Scientist: The target is the large ribosomal subunit protein uL29m from Oomycota, possibly just one domain of it: KQVIVGGEWKAWMLRQKSTDDLHKLWFVLLKERNALLTELQQCRAKNMGMPNPMRRTKVKKSMARIKLVLHERS

The starting binder is a nanobody: EVQLVESGGGLVQPGGSLTLSCAASGSISSEYNWAWYRQAPGKKRELVAEIDDDRTLFYMDSVKGRFTISRDNAKNSVYLQMNSLRAEDTAVYYCAAILFYAFGTAEIHWGQGTLVTVSS

Predicted complex (target, then binder):
């Protein structure tokens, strides 16, 4: 098994983590999501495209997968 | 709307085998995860197996080595080969097709379920 730091978190990876670890990861990703939103807003204010925009997609999908796994355990 | 139809359930003796199939009524993107869940009477529904879009597999501990999940994207289908069946595997088995959206939600399509009974 491999934990991919800075990449996309797939459901099978998340199923291997404890519920406590999933809650911690949720907050880490929430902070990253908010930072990426701020970066996007700054780029738009300058009429520029955001570099590596897939980062927003990956973090949001990872958060959706955490929700699914936590729901399975509840 | 996509509809999932399970088949292959039935009555089988302990130690026996069954193959469950689930087919979608229309095309399902290769980006979907496919999963099998089961629910025994009086128990919560539990994940049995999942195959993701990269074909990476996950199994609950109690079925590892006995069950095999596979997918056929061309046929919009997922399969569960169940070997060495035990009485505790008795449940209604549901297939699910799961798509994770970039806006933070998941779309889940459920089948209607197929009953598997393991009894002598």

With each chain numbered sequentially, not by an antibody scheme, how does it sit?

Colleague: None of these binders has been made or tested, so the structures and binding effects are all predictions. In the binder's CDR2, E50 forms a salt bridge with target R15, and D53 and D54 pair with target K10. Binder D52 hydrogen-bonds to target W12, T56 rests against that ring, and F58 lies against target R15.

In CDR3, F100 covers target A64, R65 and L68, I98 meets L68, A102 meets T57, and the G104 backbone hydrogen-bonds to K67. From the framework, Y37 hydrogen-bonds to target E72, L47 leans on target R15 and E72, and K44 bonds to the backbone of target S74.

Scientist: What happens with D52I and F100L together?

Colleague: Predicted affinity decreases sharply. Isoleucine cannot make the aspartate's hydrogen bond to target W12, and leucine replaces the ring lying on target A64, R65 and L68. The mutant has no reliable pose, and the loss cannot be assigned to either mutation alone.

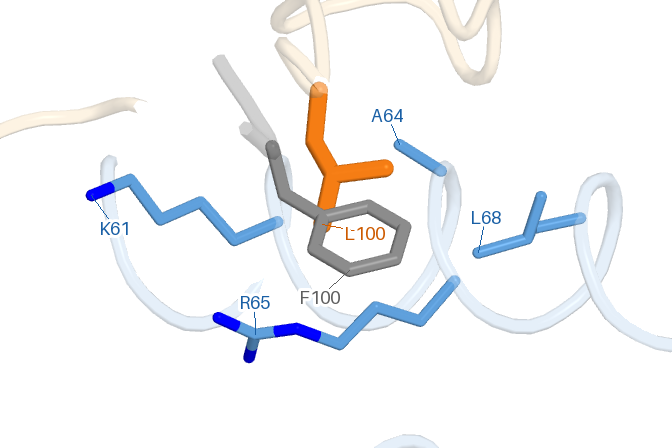
F100L beside target K61, A64, R65 and L68, with the old side chain gray, the new one orange and target residues blue. Each close-up shows one of several predicted models, with close polar atoms joined by dashes; the description keeps to bonds found in a majority of the models.

Scientist: And F58N?

Colleague: It is predicted to be harmful. Phenylalanine offers target R15 a broad, flat face, a common partner for arginine. Small, polar asparagine probably cannot replace that surface, though its placement is uncertain.

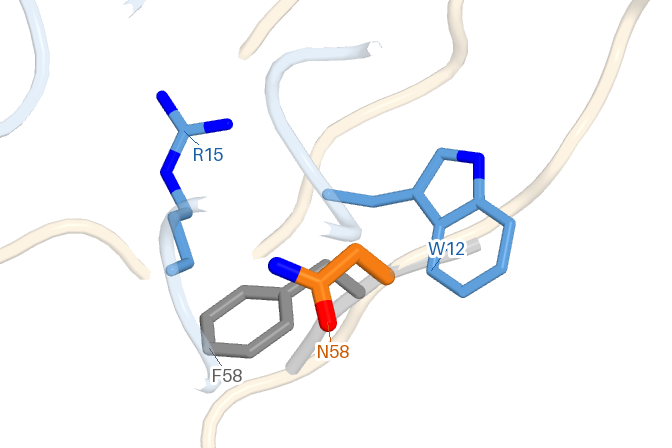
F58N with target W12 and R15.

Scientist: What about F100I alone?

Colleague: Predicted affinity decreases greatly, and no dependable pose remains. Isoleucine is still hydrophobic, which suggests that the helical patch at target A64, R65 and L68 also needs the reach or flat shape of a ring.

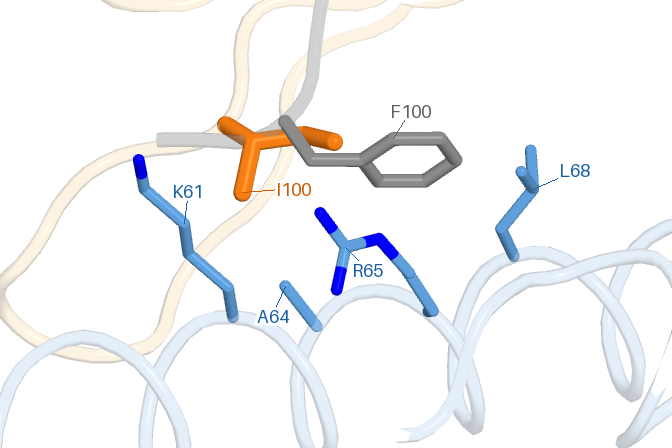
F100I with target K61, A64, R65 and L68.

Scientist: How does N33F with D54P fare?

Colleague: The pair is predicted to be very harmful. Binder N33, in CDR1, only grazes target A11, and phenylalanine may be too bulky there. Proline removes the charge that D54 offers target K10 and may distort CDR2. Either could be responsible, and the mutant's contacts are unresolved.

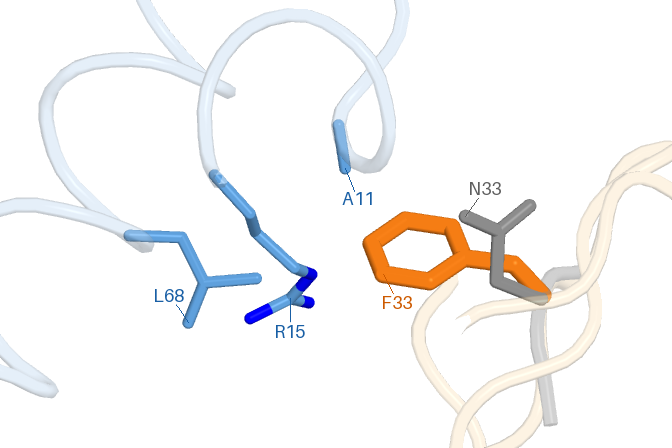
N33F, laid onto the earlier design's pose, with target A11, R15 and L68.

Scientist: What does G104D do?

Colleague: It is predicted to be harmless, with no clear gain. The backbone hydrogen bond to target K67 survives, and the aspartate adds a salt bridge to target R33. Perhaps the cost of stripping water from those charges offsets their attraction. Glycine stays.

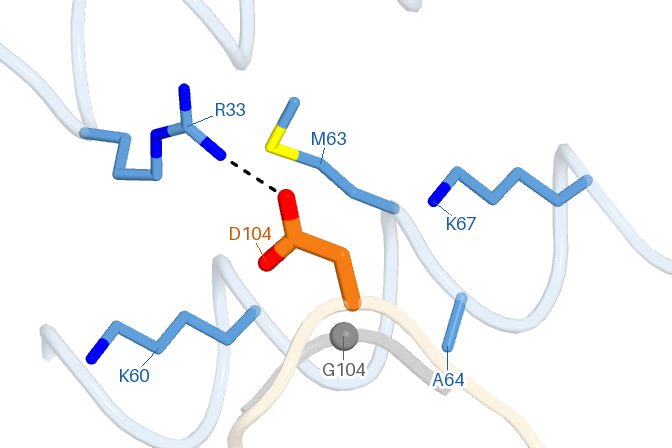
G104D with target R33, K60, M63, A64 and K67.

Scientist: And F100T?

Colleague: There is a large decrease in predicted affinity. Threonine is short and partly polar, so it probably leaves bare much of what phenylalanine covers on target A64, R65 and L68. The mutant cannot be placed with confidence.

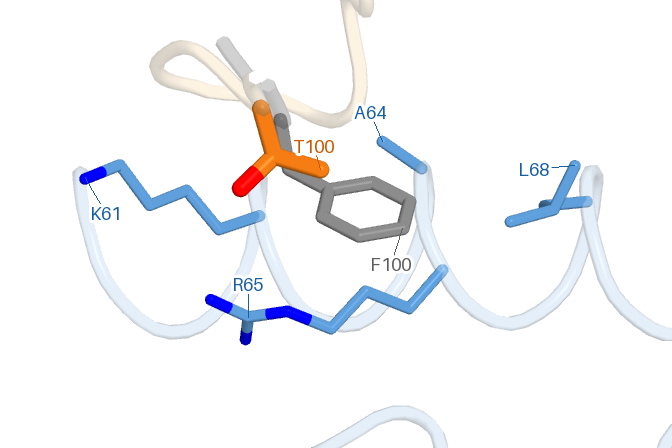
F100T, laid onto the earlier design's pose, with target K61, A64, R65 and L68.

Scientist: What about A102Y?

Colleague: That mutation is predicted to be harmful. Alanine's methyl group fits against target T57, and there may be no room for a tyrosine ring. Without a trustworthy pose, crowding is only an inference.

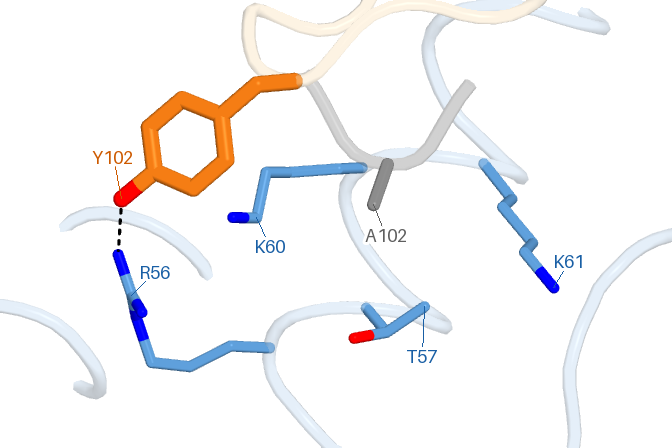
A102Y with target R56, T57, K60 and K61.

Scientist: How does F58A compare with the best design so far?

Colleague: Predicted affinity decreases. Alanine removes the ring that lies against target R15, and the new arrangement is unclear. Since polar asparagine and nonpolar alanine both fall short, the lost surface is the likely common cause.

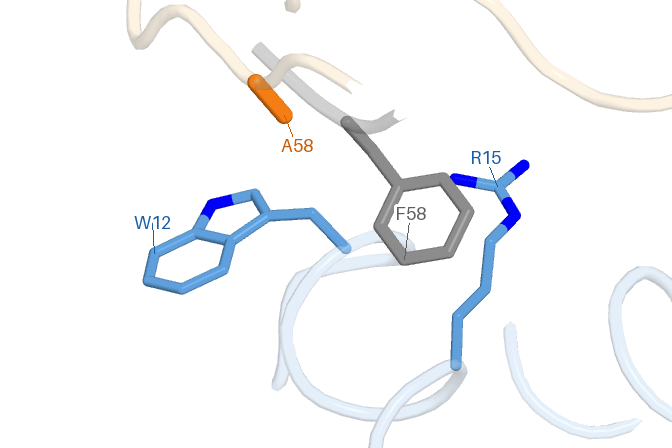
F58A with target W12 and R15.

Scientist: And E50D?

Colleague: It is predicted to be harmful. Aspartate keeps the charge but is one carbon shorter. Its position is uncertain, but the salt bridge to target R15 plausibly depends on glutamate's reach.

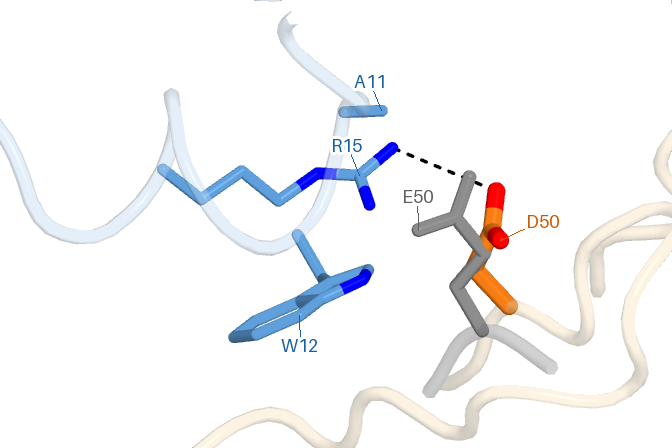
E50D with target A11, W12 and R15.

Scientist: What comes of T56V?

Colleague: Predicted affinity decreases. Threonine rests on target W12, and valine has nearly the same shape, with a methyl replacing the hydroxyl. That hints that a polar group is useful here, although there is no firm pose to show why.

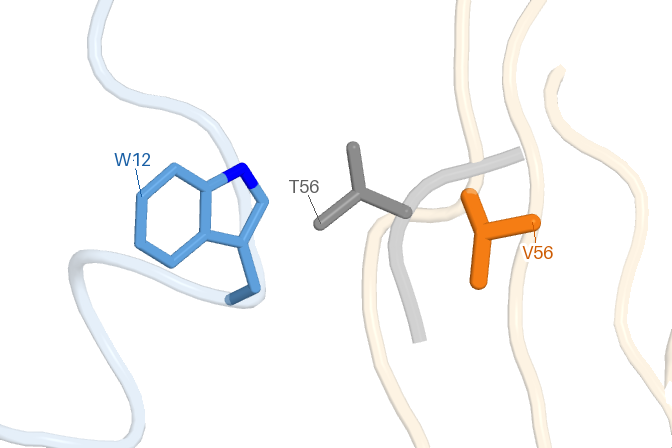
T56V with target W12.

Scientist: What about Y101D?

Colleague: It is predicted to be helpful, and this mutant replaces the start as the best design so far. Tyrosine only brushes target K60, K61 and A64, and aspartate just brushes K61, so direct contacts do not explain the gain. A negative charge may suit the nearby lysines even without a salt bridge.

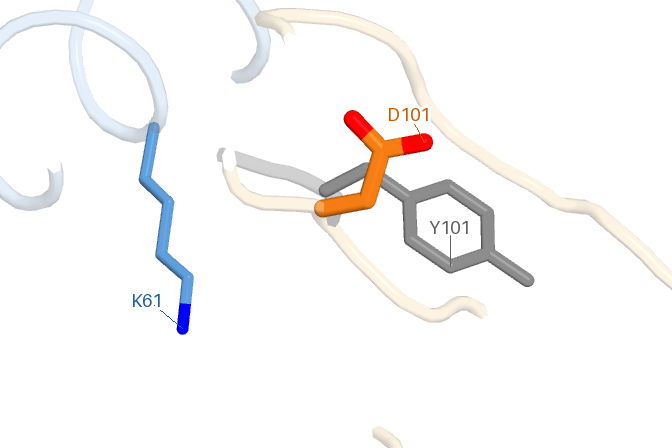
Y101D with target K61.

Scientist: With Y101D carried forward, what does G104K do?

Colleague: Predicted affinity decreases. The backbone hydrogen bond to target K67 is lost, leaving only faint contact with target A64 and K67. Since aspartate is tolerated here, the trouble may be lysine's length or its positive charge beside an already basic surface.

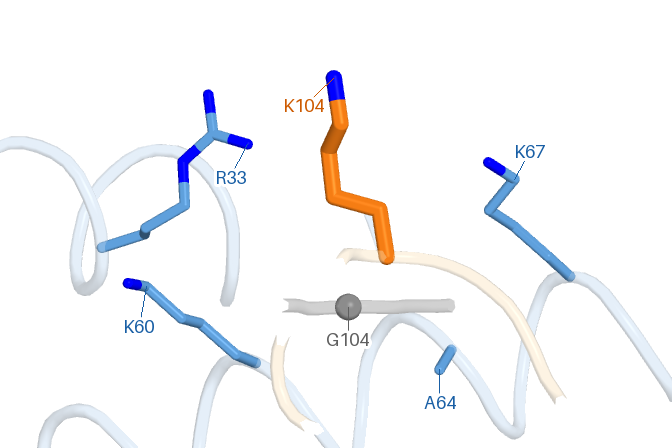
G104K with target R33, K60, A64 and K67.

Scientist: And T56N together with F103T?

Colleague: Predicted affinity increases, so both join Y101D in the best design so far. Asparagine keeps threonine's contact with target W12 and, unlike valine, is polar. Binder F103 only skims target K60, and its replacement makes no lasting contact. No new interaction accounts for the improvement, and neither mutation can be credited separately.

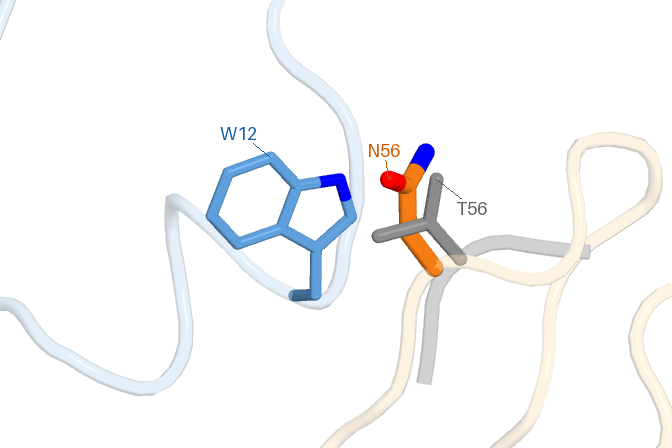
T56N with target W12.

Scientist: What does F100G do on that background?

Colleague: It is predicted to be severely harmful, leaving no convincing pose. Glycine has no side chain to lay on target A64, R65 and L68, and it may also loosen CDR3. The retained mutations evidently do not make the ring dispensable.

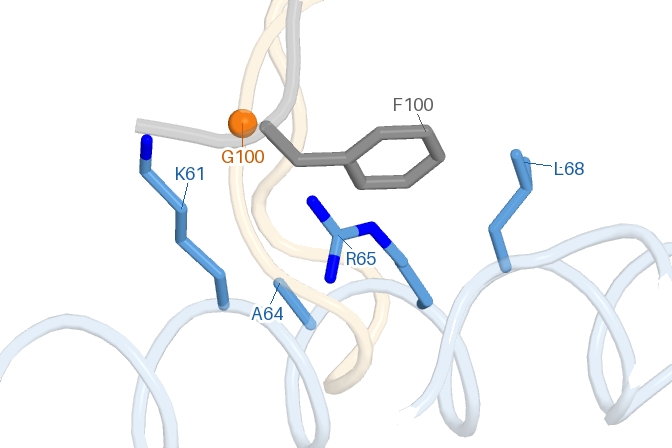
F100G, laid onto the earlier design's pose, with target K61, A64, R65 and L68.

Scientist: How about E50Y with D101S?

Colleague: Predicted affinity decreases steeply. Tyrosine cannot form the glutamate's salt bridge to target R15, and serine removes the charge near target K61. Losing acids that face basic residues is a plausible cause, but the pose is doubtful and the two effects cannot be separated.

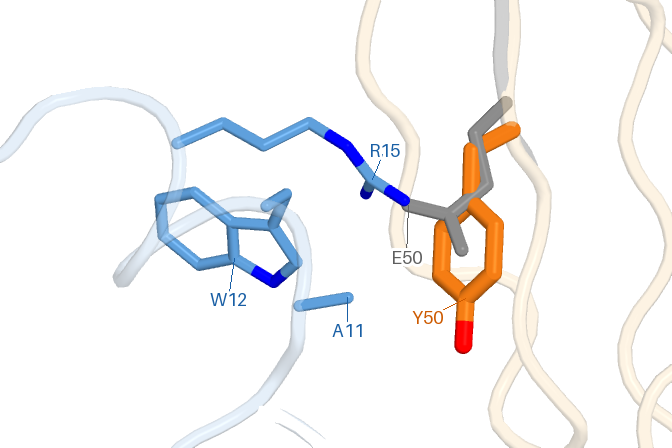
E50Y with target A11, W12 and R15.

Scientist: And F58Q with G104D?

Colleague: The combination is predicted to be harmful. Glutamine still lies against target W12 and R15, as F58 does in the best design so far, and adds a hydrogen bond to R15. Binder G104 now only grazes the target, whereas D104 forms salt bridges with target R33 and K67 and a backbone hydrogen bond to K67. Binder F100 also gains contact with target K61, and binder T105 hydrogen-bonds to K67.

These gains do not explain the decline. Because G104D alone is neutral on the starting design, I suspect the missing ring at position 58.

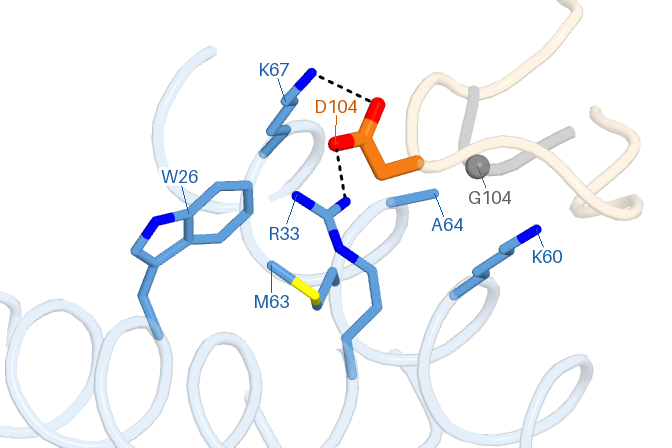
G104D with target W26, R33, K60, M63, A64 and K67.

Scientist: What about T105S?

Colleague: Predicted affinity is essentially unchanged. Both side chains make only glancing contact with target A64 and K67, so threonine's methyl seems to matter little. The mutation is not kept.

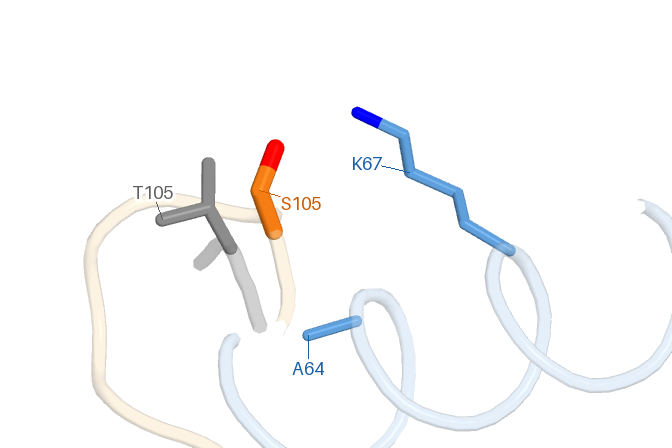
T105S with target A64 and K67.

Scientist: And T105S paired with I108L?

Colleague: Together they are predicted to be harmless, but no better, so neither is carried forward. Serine stays near target A64 while losing the light touch on K67, and leucine skims target L68 just as isoleucine does. Both positions appear peripheral enough to accept conservative swaps.

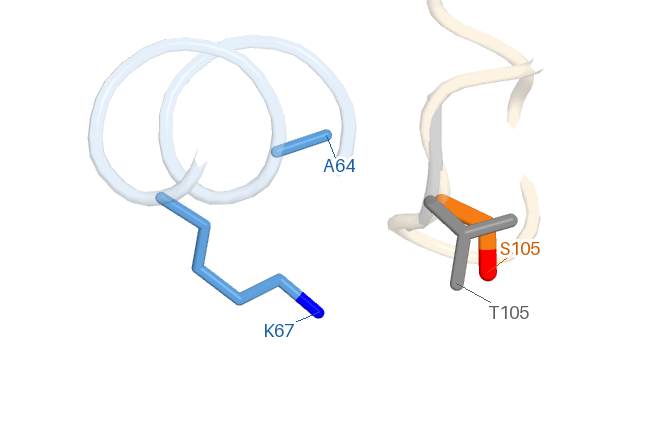
T105S in the double mutant, with target A64 and K67.

Scientist: What does D52E do?

Colleague: Predicted affinity decreases. In the best design so far, D52 makes only slight contact with target K10 and W12. The longer glutamate lies against K10 and forms a salt bridge with it, and binder N56 gains a hydrogen bond to W12. However, binder D54 loses its own bridge to K10, so the two acids may be competing for one lysine.

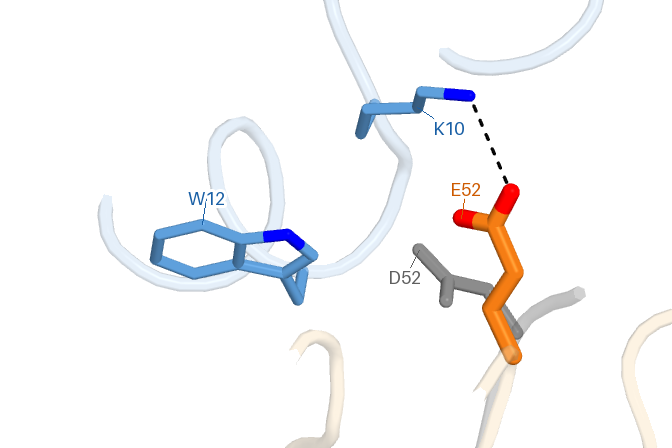
D52E with target K10 and W12.

Scientist: Which design comes out best overall?

Colleague: The one carrying T56N, Y101D and F103T. It is predicted to be far better than the start, with moderate confidence in the modelled interface. Its sequence is: EVQLVESGGGLVQPGGSLTLSCAASGSISSEYNWAWYRQAPGKKRELVAEIDDDRNLFYMDSVKGRFTISRDNAKNSVYLQMNSLRAEDTAVYYCAAILFDATGTAEIHWGQGTLVTVSS

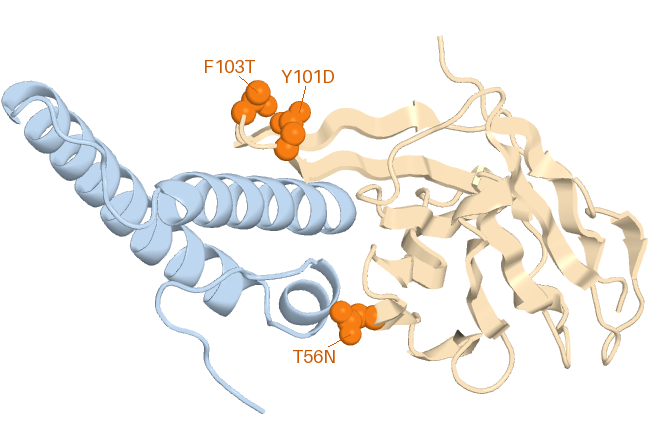
The whole final complex, with the target pale blue, the binder pale orange and the side chains that differ from the start as orange spheres.

Scientist: So what does this target want from a binder?

Colleague: The predictions favor two aromatic anchors. The clearest is binder F100 on target A64, R65 and L68, with I98 alongside, and the other is F58 on target W12 and R15. They also favor well-placed acids: E50 reaching target R15, D54 paired with target K10, the shorter aspartate at 52, and D101 near target K61. Binder position 56 seems to suit a polar residue against target W12, though N56 is favored only in company with T103. Framework Y37, K44 and L47 remain in contact but, like I98, are never varied.

The predictions argue against replacing either ring with a smaller side chain, shortening E50, or putting valine at binder position 56, tyrosine at 102 or lysine at 104. Conservative changes at 105 and 108 make little difference, and extra salt bridges or hydrogen bonds do not by themselves raise predicted affinity.